Design notes: a nanobody against IraP

The target is the anti-adapter protein IraP from Enterobacterales.

Target sequence, IraP: MLKPSVEASTEEKQLYGIKKAVIGLIEFVTTSLEQLGVDKLNEIVDPSLDELEVIIIELDKEASNYDDLNLRQALLLSRILISDIRQKNPEICAEGSRMLRRAQIL

Starting nanobody, numbered sequentially along the chain: QVQLQESGGGLVQAGGSLRLSCAASGSTSNIKVMGWYRQAPGKQREFVAISIEEKPFYAGSVKGRFTISRDNAKNTVYLQMNSLEPEDTAVYYCNVLNSGTLYWGQGTQVTVSA

Here is the predicted structure of the unmutated complex.
């Protein structure tokens, strides 16, 4: 999605803001996973996995006001990745991370 | 590389306020995520607040008392801490996500006396 024009509705501008925040969240989670691995991310990285999940749920609640399937899928995949990190399966987490980095949110 | 400098910590009476700053310098470009964490003696480091782009999120224990904000022109994130309690005593750390790499600061001490 290109940056909304000056003439874009309030709804379009708000959706763009949500998409940017979700992209930022994905980068934060996937970078943390890459740098620390599943063991350290479960033990010492903040926000904790529980708090990351809360952030994802809050963003998904905001996104639910819009009909944007790619955004909703990216948020779902983000929650799945948090669950996979808790299970400490690095191969599944690496696959989930790759899927998220390929998400076409914009 | 990015360097982070926290400031604004100190000693304050319960009920008081402090404002922490964390300035990012060096090879900065498009810092999307900036956050605050804290570690009290004998405890694990815990999340306090994060700004993902312009959207703030808070730990439940600080919601309504703490406010995260950012100045993108200065690559600086702030934590306004109001209604401070002794249990807020900790070393406060910032982090930033810059161009696919997470950076952590050295920390600033906040001590809240009864």

All structures and binding changes described here were computed by a structure prediction model, and nothing was measured in the lab.

The first variant carried two replacements, Y58E in CDR2 and G100R in CDR3. It seems from the predictions that the pair binds IraP more strongly than the starting design, so it became the template. Neither Y58 nor E58 had a lasting contact with the target. At position 100, glycine had only grazed IraP T31, whereas R100 lay against IraP R101. Two positive charges side by side should not help, so the contacts do not explain the gain, and the two replacements were not tested apart.

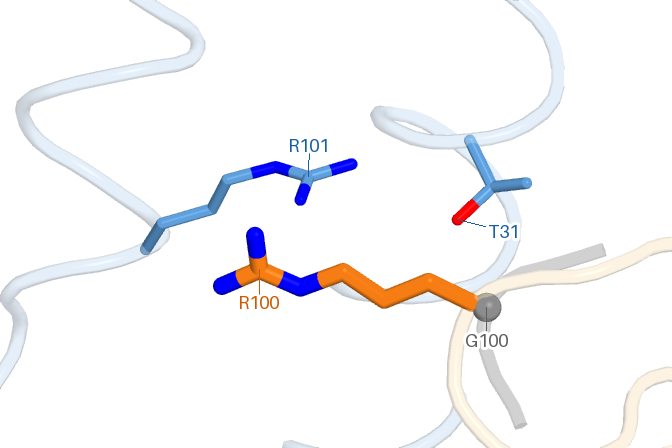
Close-up of G100R with IraP T31 and R101; the old side chain is gray, the new one orange and the target's residues blue. Each close-up shows one of several predicted models, with close polar atoms joined by dashes; the text follows the consensus of the predictions, so the two can differ.

The next variant combined V33I in CDR1 with I52M in CDR2. The predicted consequence of the pair was much worse binding, and the template stayed as it was. In the template, V33 touched IraP G24 and F28, while I52 sat against A21, G24 and L25 of the target. The model could not place either new side chain with confidence. Both replacements are longer than the originals or differently shaped, and they may have fitted poorly where the helix surface comes close, but the pair does not show which one did the harm.

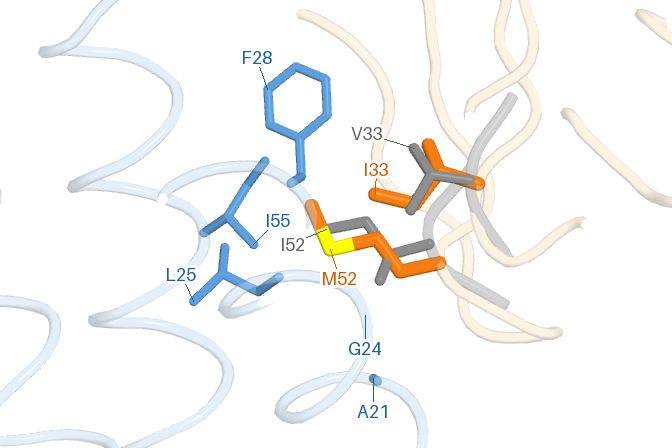
Close-up of V33I and I52M with IraP A21, G24, L25, F28 and I55.

I52V then tested position 52 alone, in CDR2. The binder with I52V was a weaker predicted hit than the template, which was kept. V52 still reached IraP A21, G24 and L25, the same three residues as I52. The losses were in the framework, where Y37 no longer touched IraP D46 and P47, and F47 let go of P47. Valine is one carbon smaller than isoleucine, so a looser fit is a plausible reason for the drop.

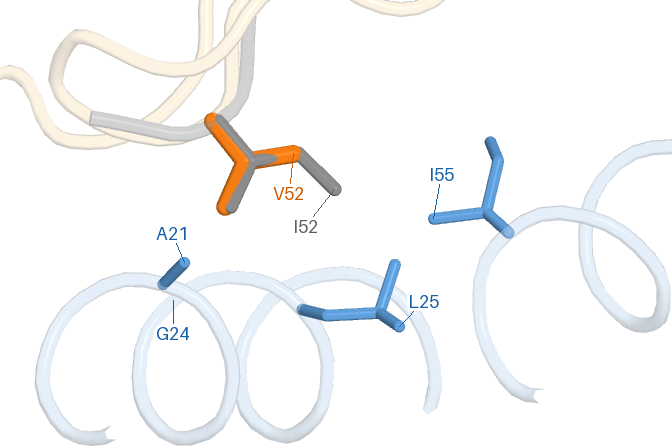
Close-up of I52V with IraP A21, G24, L25 and I55.

L97H changed a CDR3 residue. Our model estimated that this replacement diminished binding, and the template did not change. L97 had rested on IraP E27, F28 and T31, a mostly greasy contact centered on the F28 ring. H97 had no reliable placement. Histidine is more polar than leucine, which probably suits the neighborhood of F28 less well.

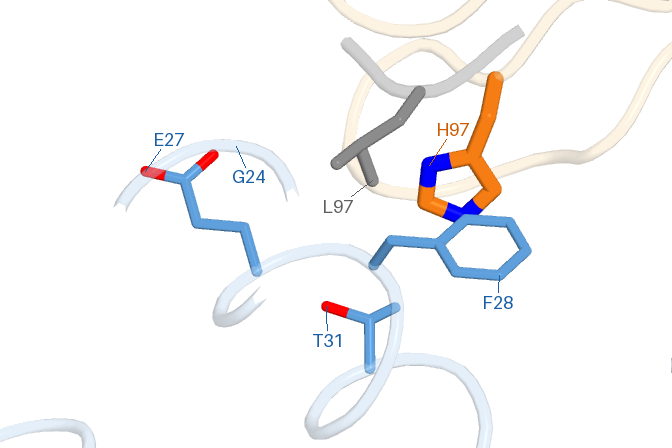
Close-up of L97H with IraP G24, E27, F28 and T31.

The same position was then given asparagine, L97N. It seems from the predictions that this variant binds IraP about as strongly as the template, which was retained. N97 kept its contact with F28 and T31, and its side chain formed a hydrogen bond to the backbone of E27. Elsewhere, K32 gained contact with IraP G24, and the backbones of S99 and L102 formed hydrogen bonds to T31 and Q35. Against that, E53 lost its salt bridge with IraP K20, and R100 moved off R101. The new polar contacts may roughly have paid for the lost greasy surface.

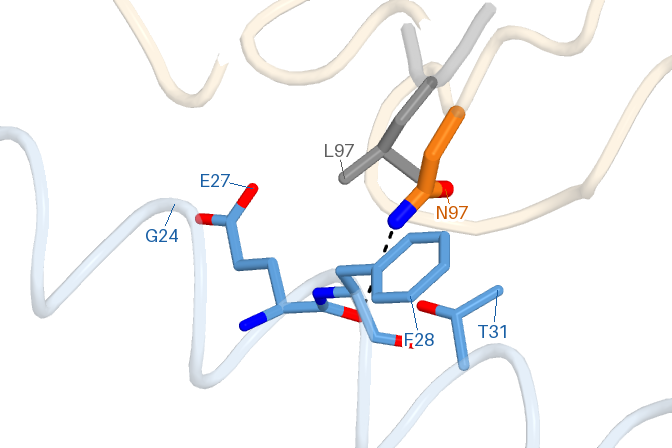
Close-up of L97N with IraP G24, E27, F28 and T31.

L102S replaced another CDR3 leucine. Its predicted consequence was far worse binding, and the template stood. L102 had covered IraP F28, T31 and S32. S102 could not be placed reliably. Serine is small and polar, so it probably cannot replace the nonpolar surface that leucine offered to F28.

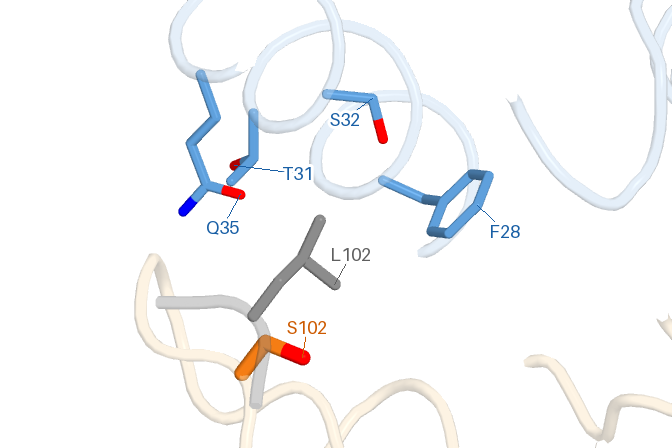
Close-up of L102S with IraP F28, T31, S32 and Q35.

A double variant followed, with K55Y in CDR2 and L102F in CDR3. The binder with both replacements was a stronger predicted hit than the template, and it became the new one. K55 had touched IraP I18, A21 and L59 and paired its charge with E62. Y55 gave up that salt bridge but lay against all four residues. F102 held on to F28 and T31 and exchanged S32 for Q35. K32 also gained contact with I23 and G24, while Y37 lost P47. Larger aromatic surfaces at both positions may account for the improvement, though the pair does not divide the credit.

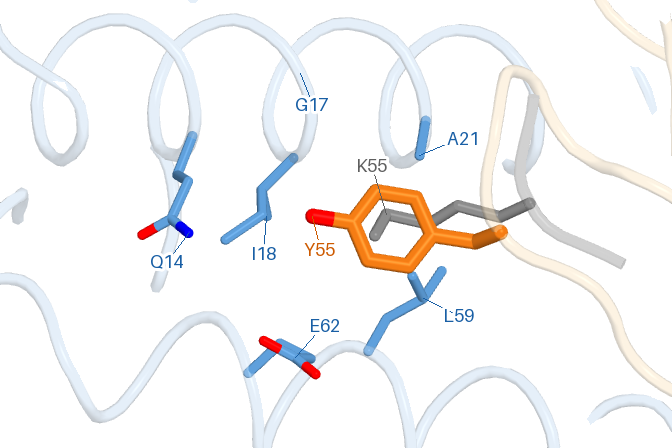
Close-up of K55Y with IraP Q14, G17, I18, A21, L59 and E62.

V33L in CDR1 and F57L in CDR2 were tried together. Our model estimated that the pair diminished binding severely, and the template was kept. V33 had contacted IraP G24 and F28, and F57 had covered I55, E58 and L59. Neither leucine was placed with confidence. F57L removes an aromatic ring and V33L adds bulk, so either could be at fault, and this variant alone cannot say which.

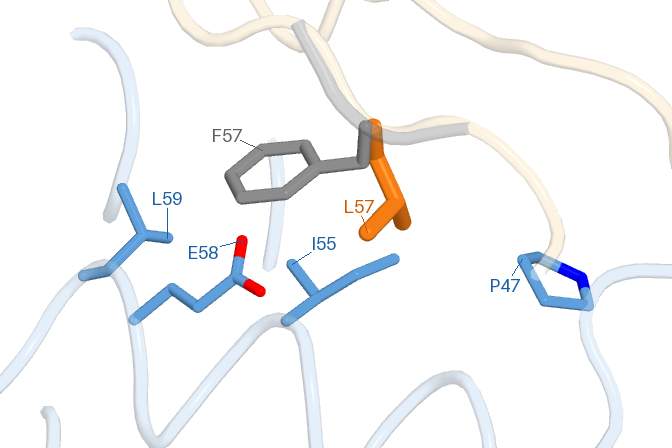
Close-up of F57L with IraP P47, I55, E58 and L59, the variant laid onto the earlier design's pose.

L97M returned to the CDR3 leucine. It seems from the predictions that the L97M variant binds IraP more strongly than the template, and it took over that role. M97 stayed against E27 and F28 but gave up T31. K32 lost its contact with I23, and V33 its contact with G24. On contacts alone this looks like a small net loss, so they do not explain the gain. Methionine is at least nonpolar like leucine, and more flexible.

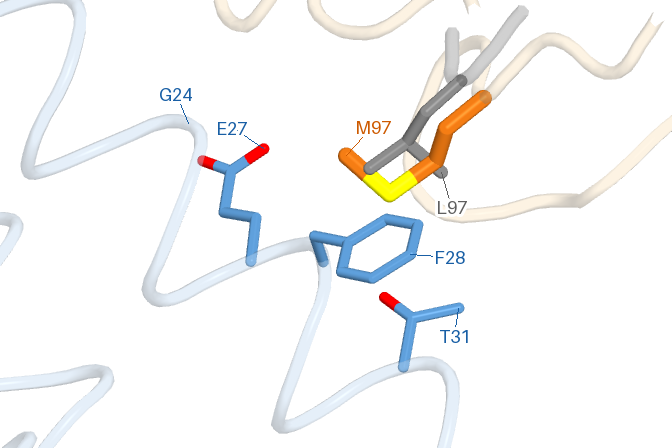
Close-up of L97M with IraP G24, E27, F28 and T31.

Y55W and F57I altered two aromatic residues of CDR2 at once. The predicted consequence was much worse binding, and the template was unchanged. W55 kept A21 and L59 and gained I55, but lost I18 and E62. I57 kept I55 and picked up L52, but lost E58 and L59. The binder's I52 also came away from A21. The bulkier tryptophan may have disturbed this patch, as may the loss of the ring at 57, and the two effects cannot be separated.

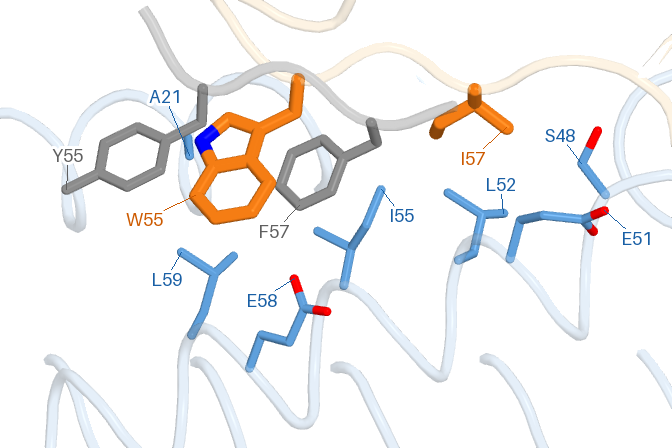
Close-up of Y55W and F57I with IraP A21, S48, E51, L52, I55, E58 and L59.

V33L was next made on its own. The binder with this single replacement was a far weaker predicted hit than the template, which remained in place. L33 still touched F28, just as V33 did, but the whole binder was modelled in a different pose. Leucine is only one carbon larger than valine, and that extra size may have been too much for the original arrangement.

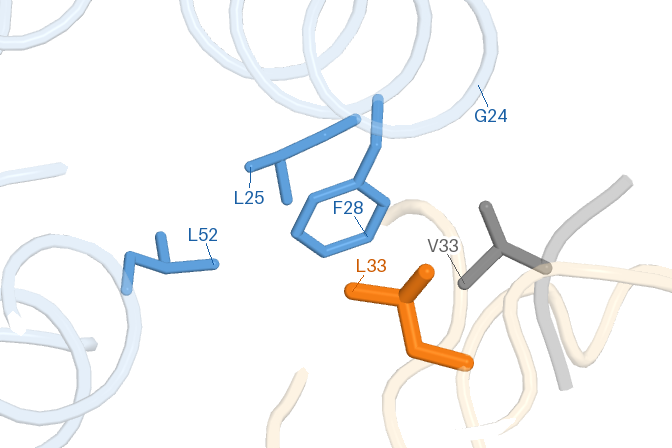
Close-up of V33L with IraP G24, L25, F28 and L52.

Y55R put a positive charge back at position 55 in CDR2. Our model estimated that it diminished binding greatly, so Y55 stayed in the template. Y55 had been in contact with I18, A21, L59 and E62. R55 had no dependable placement, even though the acidic E62 was nearby. Arginine lacks tyrosine's aromatic ring, and a possible charge pairing apparently did not make up for it.

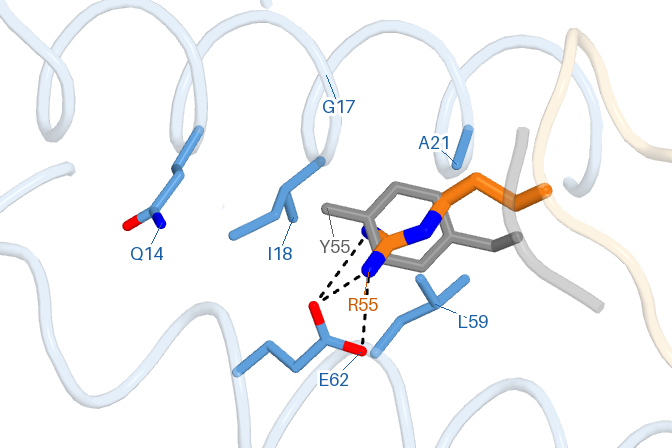
Close-up of Y55R with IraP Q14, G17, I18, A21, L59 and E62.

T101S trimmed a single methyl group in CDR3. It seems from the predictions that this variant binds IraP far less strongly than the template, which was left as it was. T101 had only brushed against IraP Q35, and S101 was not placed with confidence. So slight a contact does not explain so large a drop.

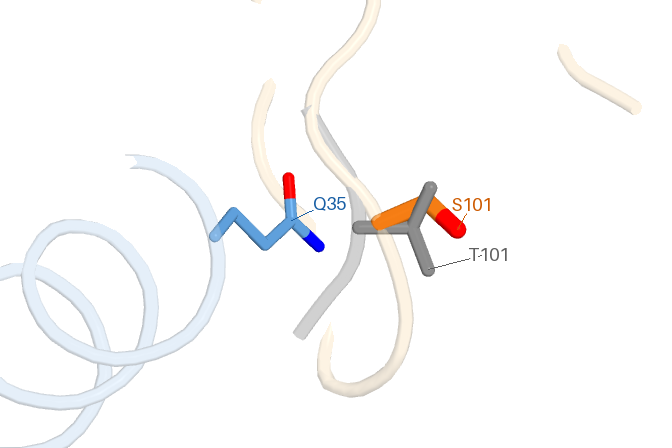
Close-up of T101S with IraP Q35, the variant laid onto the earlier design's pose.

I52R and F57H brought polar side chains to two CDR2 positions. The predicted consequence was far worse binding, and the template held. I52 had been lying on A21, G24 and L25, and F57 on I55, E58 and L59. Neither replacement had a trustworthy placement. A charged arginine is a poor match for the nonpolar surface under I52, and histidine is more polar than phenylalanine, but the shares of blame are unknown.

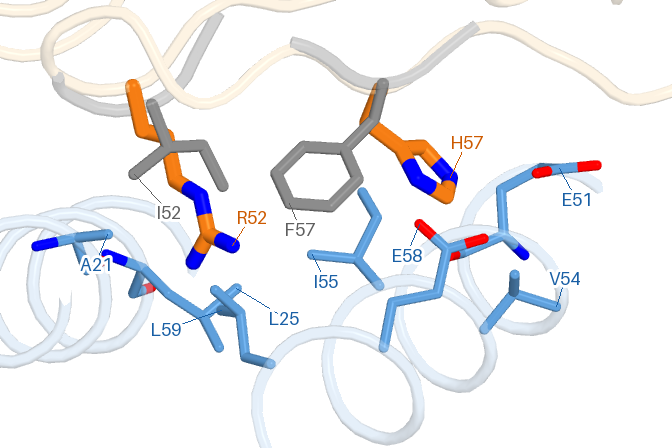
Close-up of I52R and F57H with IraP A21, L25, E51, V54, I55, E58 and L59, the variant laid onto the earlier design's pose.

K32A in CDR1 was paired with F102I in CDR3. The binder with both was a far weaker predicted hit than the template, which was kept. K32 had touched G24 and E27 and formed a salt bridge with E27, whereas A32 made only marginal contact with G24. F102 had rested on F28 and T31, and I102 kept only T31. The modelled pose also shifted. Losing a charge pair and an aromatic ring together is a reasonable explanation, without showing which mattered more.

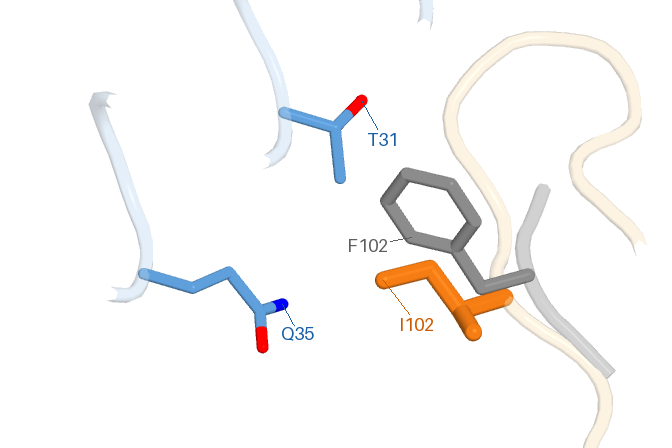
Close-up of F102I with IraP T31 and Q35, the old binder laid onto the new pose.

I50M and F57T changed two more CDR2 side chains. Our model estimated that the pair diminished binding, and the template stayed. M50 kept F28 and added L52. T57 formed a side-chain hydrogen bond to the backbone of E51 and touched E51 and I55, but lost E58 and L59. Y55 gained contact with E58 and a hydrogen bond to E62 while leaving I18. E53 lost its salt bridge with K20, and R100 its hydrogen bond to T30. The small threonine covers less surface than phenylalanine, which may outweigh the new hydrogen bonds.

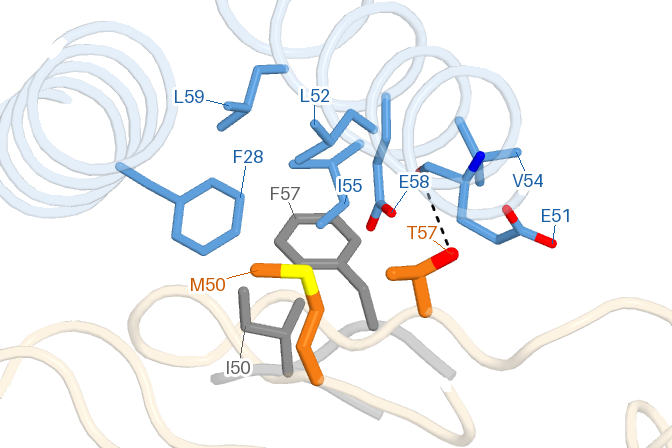
Close-up of I50M and F57T with IraP F28, E51, L52, V54, I55, E58 and L59.

The best design overall was therefore the L97M variant, which differs from the start by K55Y, Y58E, L97M, G100R and L102F. It is predicted to bind far more strongly than the starting nanobody, with moderate confidence in the modelled interface.

Final nanobody sequence: QVQLQESGGGLVQAGGSLRLSCAASGSTSNIKVMGWYRQAPGKQREFVAISIEEYPFEAGSVKGRFTISRDNAKNTVYLQMNSLEPEDTAVYYCNVMNSRTFYWGQGTQVTVSA

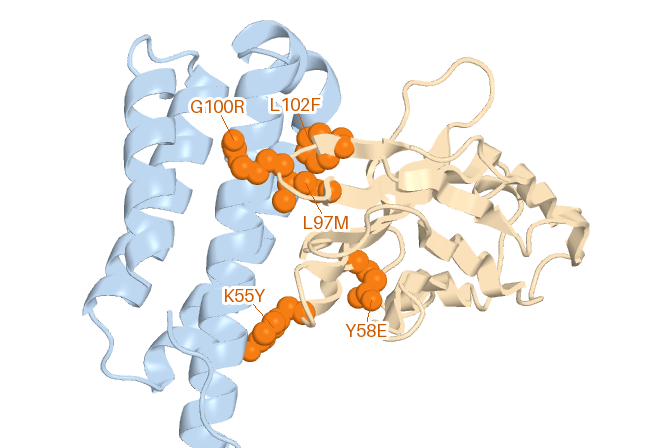
The whole final complex, with IraP pale blue, the nanobody pale orange and the side chains that differ from the start shown as orange spheres.

The predictions favor a binder that covers the nonpolar helix surface of IraP around A21, G24, L25, F28, I55 and L59, and that meets the charged residues around it with opposite charges. V33 and I52 want to stay as they are: V33L and I52V each lowered predicted binding alone, even with the direct contacts kept or nearly so. I50 is best left alone too, though I50M was seen only alongside F57T. Position 57 favors phenylalanine, since leucine, isoleucine, histidine and threonine all appeared in losing variants, but always with a second replacement. Position 55 favors tyrosine. Arginine failed there alone, while tryptophan failed only in a pair.

In CDR3, position 97 favors a flexible nonpolar side chain: methionine did best, leucine and asparagine came next, and histidine was worse. Position 102 favors a large nonpolar side chain, probably phenylalanine. Serine there was very costly, and isoleucine failed in company with K32A. T101 should be kept, for reasons the contacts do not reveal.

As for charge, K32 pairs with IraP E27, E53 with K20, K63 with E58 and R100 with E34 in the final model. Of these, only K32 was itself replaced, and only in a pair, so their individual worth is unproven. What the predictions advise against is polar or shortened side chains over the nonpolar surface, and added bulk at V33.